A tryptophan on a β-strand sits at the center of this site on the DUF551 domain-containing protein, with nonpolar side chains and several positive charges nearby. The binder is a 63-residue minibinder that meets it with two helices and the loop between them. None of these binders has been made or tested, so every structure and binding effect is a prediction.

Target sequence: MINRTKLEHILEYARQQRRFGQLCKILPGDMVEIVEIAMRKAGNYPVTPDGWISCSERMPDSKTAVLVAREFDRKGDWRMKWATYIPGHPDANDGWLIPGASWKPSHWMPLPEPPQEVNRG

Starting binder: MSRREDLTPADAREFDREYAARVRAMRRLPGMSPRNYADLYKSIAPNLVFMILARRRRRRRAS

Structure prediction before any mutation:
């Protein structure tokens, strides 16, 4: 129900209020929806169902090769590459070394495993 | 700059083994578009060369 544009406006407003130490006035319905979304993300689902991990939630171990992805401006236009996360490397872009690309990932995934019922990755 | 052909024979054997493993793993990715599949394939070799050389950097040192 609450769309991305409205969330972005609320975020900008909340950041401004935090900067000046003031309380936020947010409609109760909007607040409930935001908290429910946050609880889903923080609760029982530390990673997405398809195994992609948000860079805003967790970064991979340094010097680990992973798959990276980012959605570009067109809806559904995801770009993907193999990459290595090495913060501080002179050729890294915000810690990422991505062959043939300069864009920052929004998500990463470890080396895919076969679909299995076993608990071991 | 660094490419598979610049690797020592031992590193090249490791490269070939790991390359095949990544290709195998990529075949298990669901819902991959042809463009994304091609982009992932093209990025395997440069990433592998980097990883192999980075792992050996301390032992080989600049000279």

Target Trp82 is initially surrounded by binder Arg22 and Met26 from helix 1, and by Leu40, Ile44 and Asn47 from helix 2. Each design makes replacements in the running best binder and is compared with it.

## Design 1: helix 2 charges

Lys42Glu + Arg58Glu is favored by the calculation. Neither original residue has a steady target contact, and Glu42 still has none, but Glu58 forms a salt bridge with target Lys63. Binder Arg28 also gains a hydrogen bond to the backbone of target Glu113. Placing an opposite charge near Lys63 is a plausible explanation, though neither replacement is tried alone. This becomes the running best.

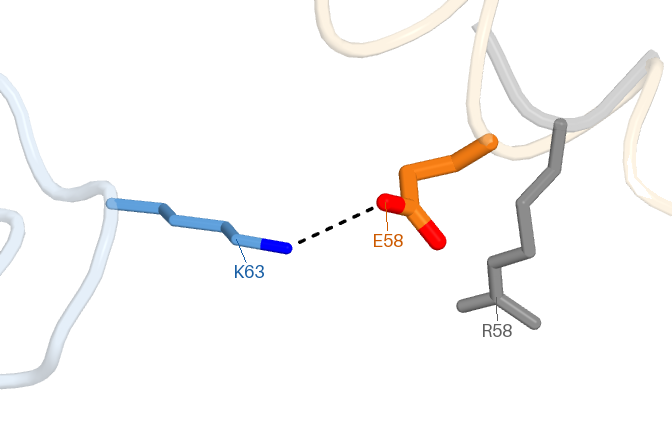
Arg58Glu beside target Lys63, with the old binder laid onto the new pose, the old side chain gray, the new one orange and the target residue blue. Throughout, dashed lines are the polar contacts of just the one model drawn; the text counts only contacts that most of the models share.

## Design 2: positions 36, 47 and 51

Asn36Leu + Asn47Ser + Met51Lys is strongly disfavored, and no reliable binding arrangement emerges. In the running best, these helix 2 residues all touch the target: Asn36 at Met80, Asn47 at Trp82 and Thr84, and Met51 at Ala65 and Thr84. Serine may be too short and lysine too polar for those places, but their effects cannot be separated.

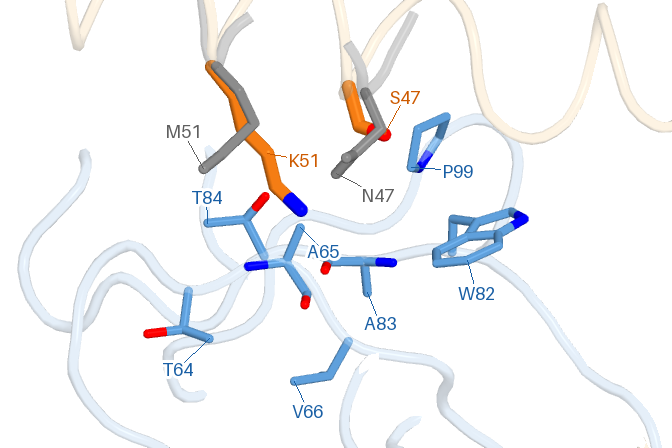
Asn47Ser and Met51Lys laid onto the earlier pose, near target Ala65, Trp82 and Thr84.

## Design 3: positions 22, 50 and 58

Arg22Tyr + Phe50Met + Glu58Trp is predicted to weaken binding greatly. The binder cannot be placed with confidence, so only the old contacts offer clues. It gives up the arginine on target Trp82, the ring against target Thr84, His89 and Leu97, and the charge paired with target Lys63.

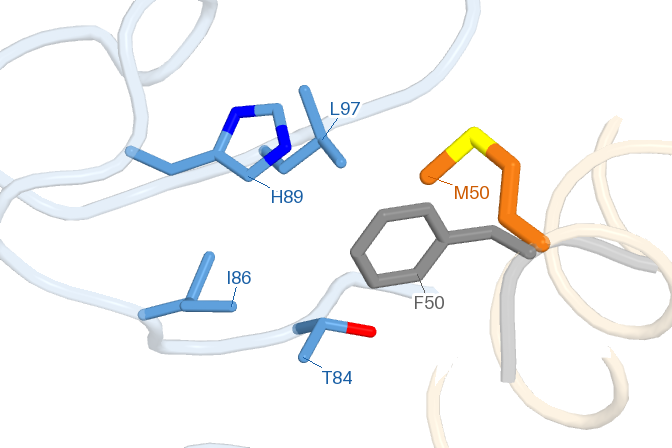
Phe50Met on the earlier pose, among target Thr84, Ile86, His89 and Leu97.

## Design 4: positions 22 and 47

The calculation heavily disfavors Arg22Val + Asn47Asp and leaves the complex uncertain. Both original residues lie against target Trp82. Valine lacks arginine's reach, while aspartate keeps asparagine's shape but adds a charge that may be costly to bury.

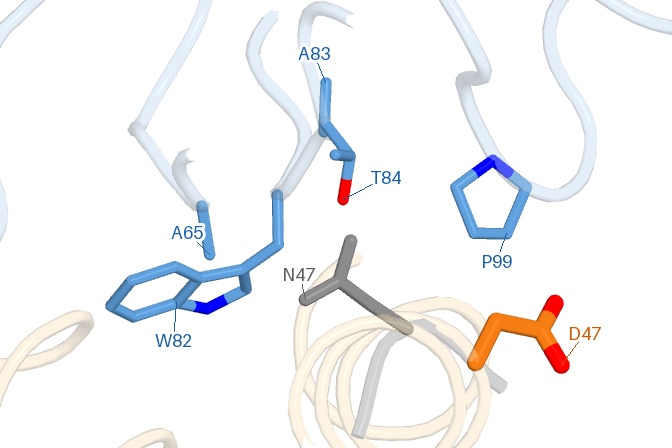
Asn47Asp superposed on the earlier pose, with target Trp82, Ala83 and Thr84.

## Design 5: positions 39 and 50

Asp39Asn + Phe50Tyr is disfavored. Binder Asp39 rests against target Lys81, whereas the neutral asparagine only grazes target Met80. Tyr50 keeps target His89 and Leu97 but trades Thr84 for Ile86. Binder Ala25 also loses target Pro112, and Arg28 loses its hydrogen bond. Removing a negative charge beside a lysine could contribute, as could accommodating the new hydroxyl.

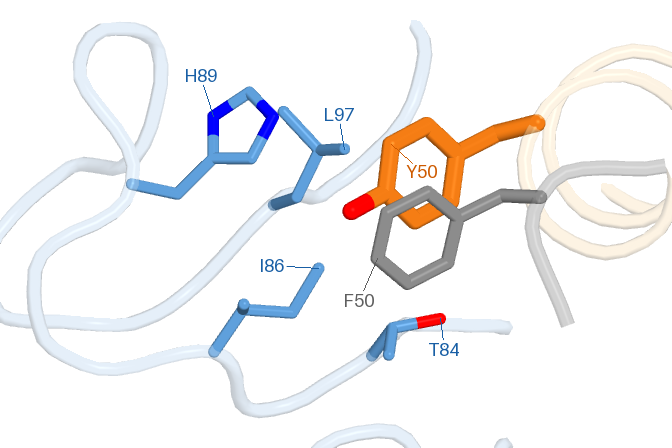
Phe50Tyr with target Thr84, Ile86, His89 and Leu97.

## Design 6: helix 1 arginines

Much weaker binding is predicted for Arg22Leu + Arg24Gly, with no dependable pose. Binder Arg24 only brushes target Pro115, but glycine tends to destabilize helices. That, or the loss of arginine's long side chain against target Trp82, might explain the result.

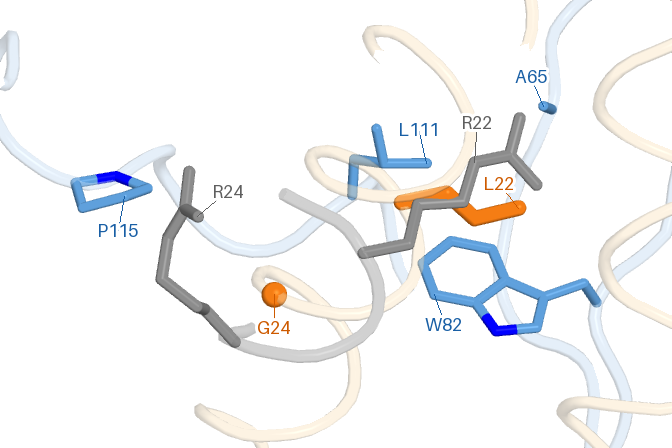
Arg22Leu and Arg24Gly on the earlier pose, near target Trp82, Leu111 and Pro115.

## Design 7: positions 22, 24 and 40

Arg22Gln + Arg24Thr + Leu40Phe is strongly disfavored and yields no trustworthy complex. Binder Leu40 normally fits against target Met80, Lys81 and Trp82, where a rigid ring may be too bulky. The two helix 1 replacements could equally be responsible.

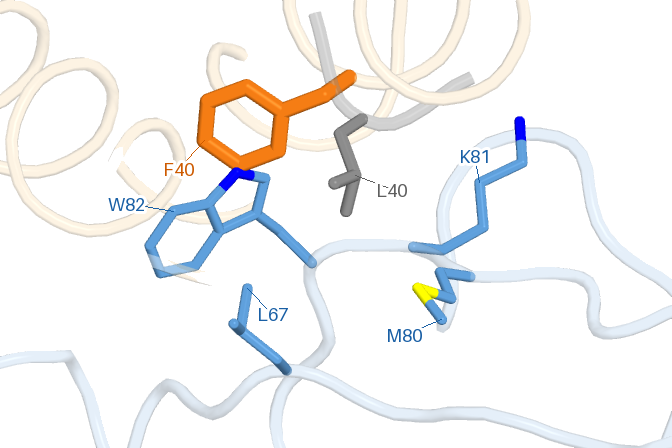
Leu40Phe laid onto the earlier pose, facing target Leu67, Met80, Lys81 and Trp82.

## Design 8: positions 22, 36 and 50

For Arg22Glu + Asn36Ser + Phe50Tyr, predicted binding falls sharply, and the binder's placement is unresolved. The design reverses a charge beside target Trp82, shortens the side chain on target Met80 and adds a hydroxyl near target His89. Any of these may contribute.

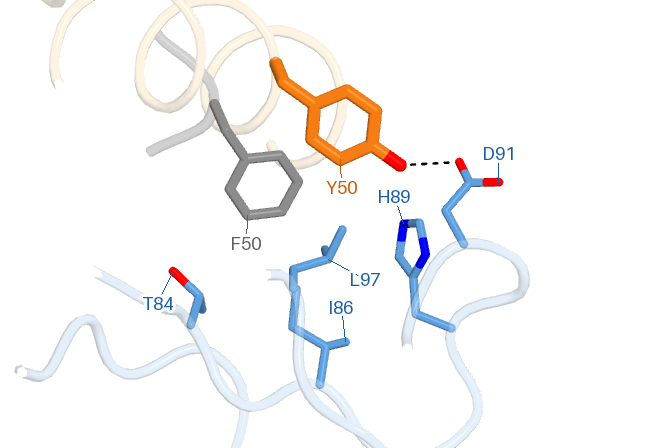
Phe50Tyr near target Ile86, His89, Asp91 and Leu97.

## Design 9: positions 36, 46 and 51

Asn36Val + Pro46Trp + Met51Thr is heavily disfavored, without a convincing bound model. Binder Pro46 originally meets target Pro99, where tryptophan may not fit. Valine and threonine are β-branched, so they could strain helix 2 as well as alter its packing on target Met80, Ala65 and Thr84.

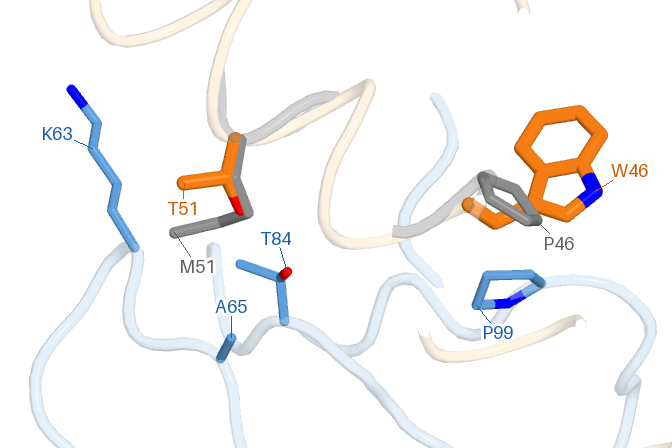
Met51Thr and Pro46Trp on the earlier pose, with target Lys63, Ala65, Thr84 and Pro99.

## Design 10: threonine at 47

Asn47Thr is predicted to strengthen binding. The asparagine touches target Trp82 and hydrogen-bonds to Thr84. Threonine nestles among target Ala65, Trp82, Ala83 and Pro99, hydrogen-bonds to the Trp82 backbone, and bonds to Thr84 through its own backbone. Its methyl and hydroxyl appear to suit this small, partly polar pocket.

Elsewhere, binder Arg22 gains packing and a hydrogen bond with target Ala65, although Arg28 loses its hydrogen bond and Met51 leaves target Thr84. Thr47 joins the two glutamates in the running best.

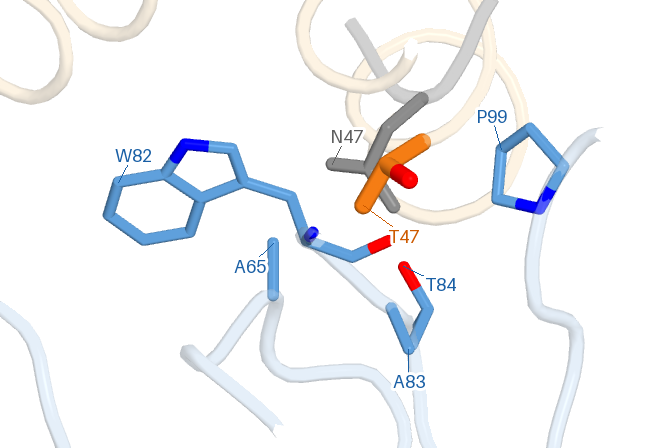
Asn47Thr among target Ala65, Trp82, Ala83, Thr84 and Pro99.

## Design 11: tyrosine at 47

The calculation disfavors Thr47Tyr. Tyrosine still reaches target Trp82, Ala83, Thr84 and Pro99, but loses Ala65 and the hydrogen bond to the Trp82 backbone. Binder Arg22 also parts from target Ala65 and Leu111. The large ring probably shifts the fit in a way that new contacts elsewhere do not repay.

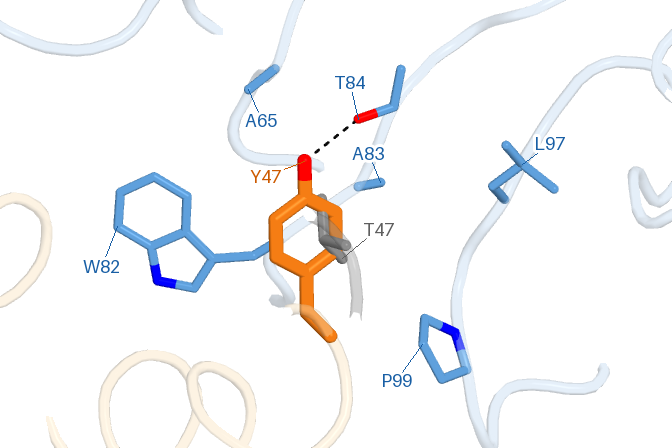
Thr47Tyr with target Ala65, Trp82, Thr84 and Pro99.

## Design 12: positions 21 and 51

Ala21Met + Met51Tyr is expected to weaken binding substantially. Binder position 21, on helix 1, only skims target Leu111 either way. Position 51 moves from target Thr64 and Ala65 to Thr84 and Ile86, and binder Arg22 loses Ala65 too. Tyrosine may fit less well than flexible methionine, even with a new salt bridge from binder Arg57 to target Asp91.

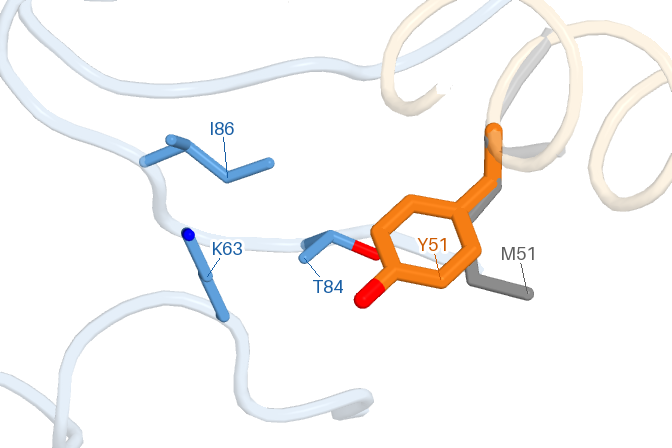
Met51Tyr near target Lys63, Thr84 and Ile86, with the old binder laid onto the new pose.

## Design 13: positions 29 and 58

Leu29Asp + Glu58Tyr is strongly disfavored, and the model settles on no reliable pose. Leu29, in the binder's loop, lies on target Leu67 and Met109, a greasy patch unlikely to welcome aspartate. Tyrosine, meanwhile, cannot keep the salt bridge to target Lys63.

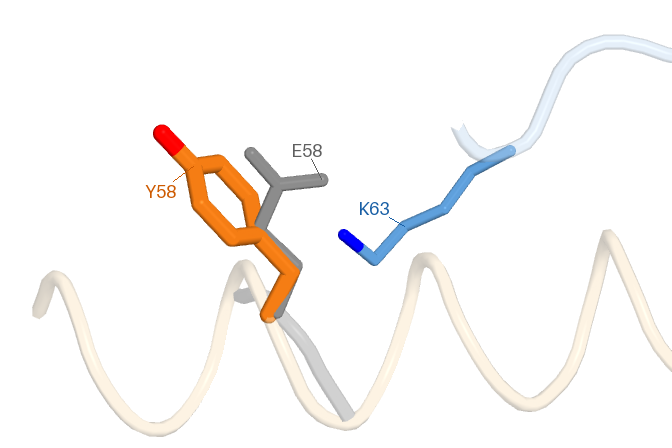
Glu58Tyr on the earlier pose, beside target Lys63.

## Design 14: positions 36 and 55

A large loss of binding is predicted for Asn36Trp + Arg55Asp, whose bound structure is uncertain. Both original helix 2 residues hydrogen-bond to the target backbone, Asn36 at Trp78 and Met80, and Arg55 at Lys63. Such bonds need precise geometry, which a bulky indole and a short carboxylate probably cannot reproduce.

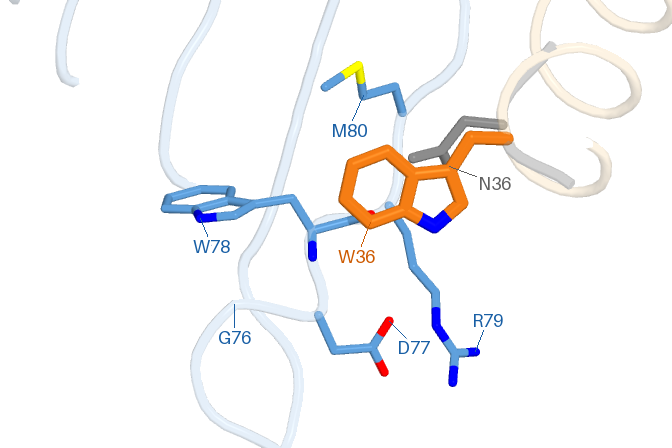
Asn36Trp superposed on the earlier pose, along target Trp78, Arg79 and Met80.

## Design 15: positions 28, 47 and 54

Arg28Ala + Thr47Asn + Ala54Leu is favored by the calculation. Binder position 28 has no steady contact before or after. On helix 2, Leu54 keeps alanine's contact with target Lys63 and extends to Ile86, while binder Phe50 gains target Thr84, Ile86 and His89. The restored Asn47 touches target Trp82 and Ala83 and hydrogen-bonds to Thr84, and binder Arg22 loses target Ala65 and Leu111.

Since threonine is favored over asparagine when changed alone, the added nonpolar packing around Leu54 is a likelier source of the gain, though it is not isolated. All three replacements enter the running best.

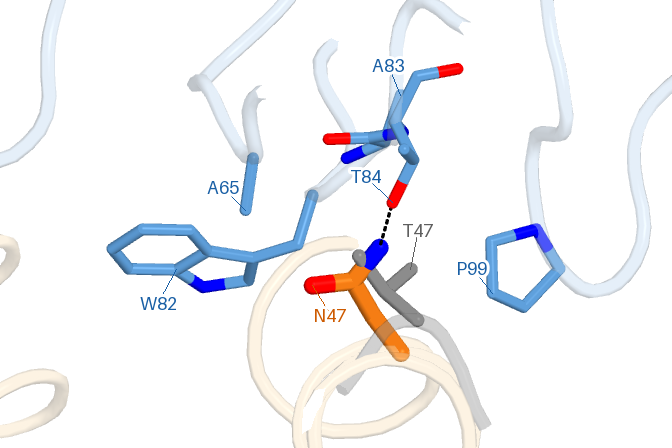
Thr47Asn among target Ala65, Trp82, Ala83, Thr84 and Pro99.

## Design 16: aspartate at 40

Leu40Asp is predicted to weaken binding drastically, leaving no credible pose. Leucine covers target Met80, Lys81 and Trp82 in the middle of the interface. Aspartate presumably sacrifices that packing and puts a charge where little water can reach it.

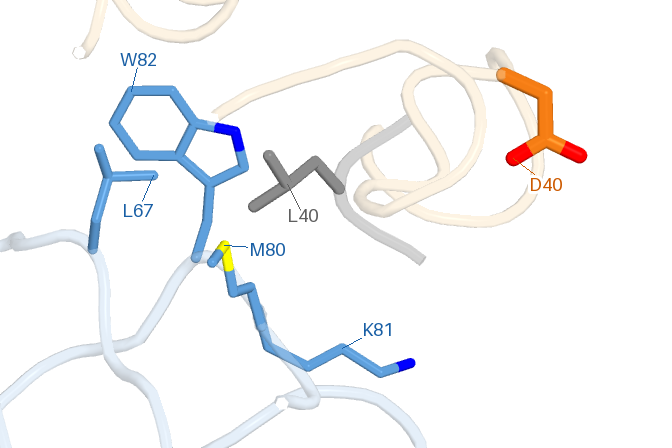
Leu40Asp on the earlier pose, facing target Leu67, Met80, Lys81 and Trp82.

## Design 17: valine at 39

Asp39Val is strongly disfavored. Valine still touches target Lys81, but binder Asn36 loses its hydrogen bond to target Trp78, and binder Leu40 and Ser43 stop packing against target Trp82. As with asparagine here, the missing negative charge may matter, and β-branching could further disturb helix 2.

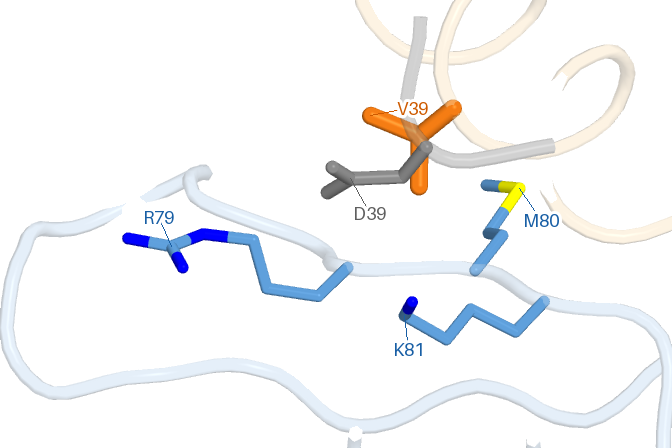
Asp39Val beside target Arg79, Met80 and Lys81.

## What the predictions favor

Design 15 is the best overall and is strongly favored over the start, from which it differs by Arg28Ala + Lys42Glu + Ala54Leu + Arg58Glu.

Final binder: MSRREDLTPADAREFDREYAARVRAMRALPGMSPRNYADLYESIAPNLVFMILLRRRERRRAS

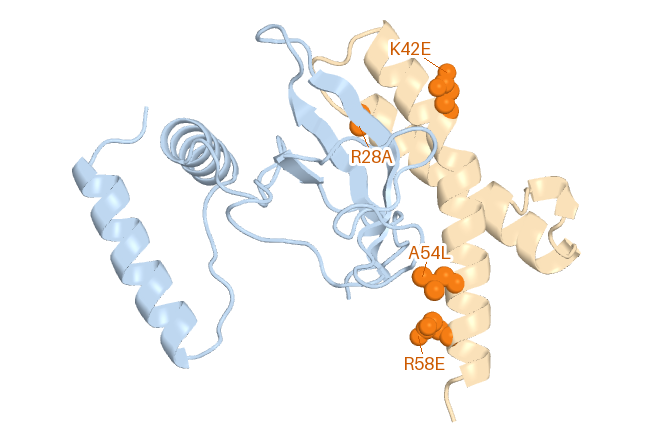
The whole final complex, with the target pale blue, the binder pale orange and the side chains that differ from the start as orange spheres.

The predictions favor a binder that encloses target Trp82 with Arg22, Met26, Leu40, Ser43, Ile44 and a small polar residue at 47, either threonine or asparagine. Nonpolar side chains extend the interface: binder Leu29 and Met32 cover target Met109 and Met80, while Phe50, Met51 and Leu54 cover the region around target Ala65, Thr84 and Ile86. Binder Asn36 and Ser43 hydrogen-bond to the target backbone, and acidic Asp39 and Glu58 face target Lys81 and Lys63.

The clearest things to avoid are aspartate at binder position 40, valine at 39 and, less severely, tyrosine at 47. Keeping Arg22, Asn36, Phe50 and Met51 also looks prudent, because every design that replaces one is disfavored, although always alongside other replacements.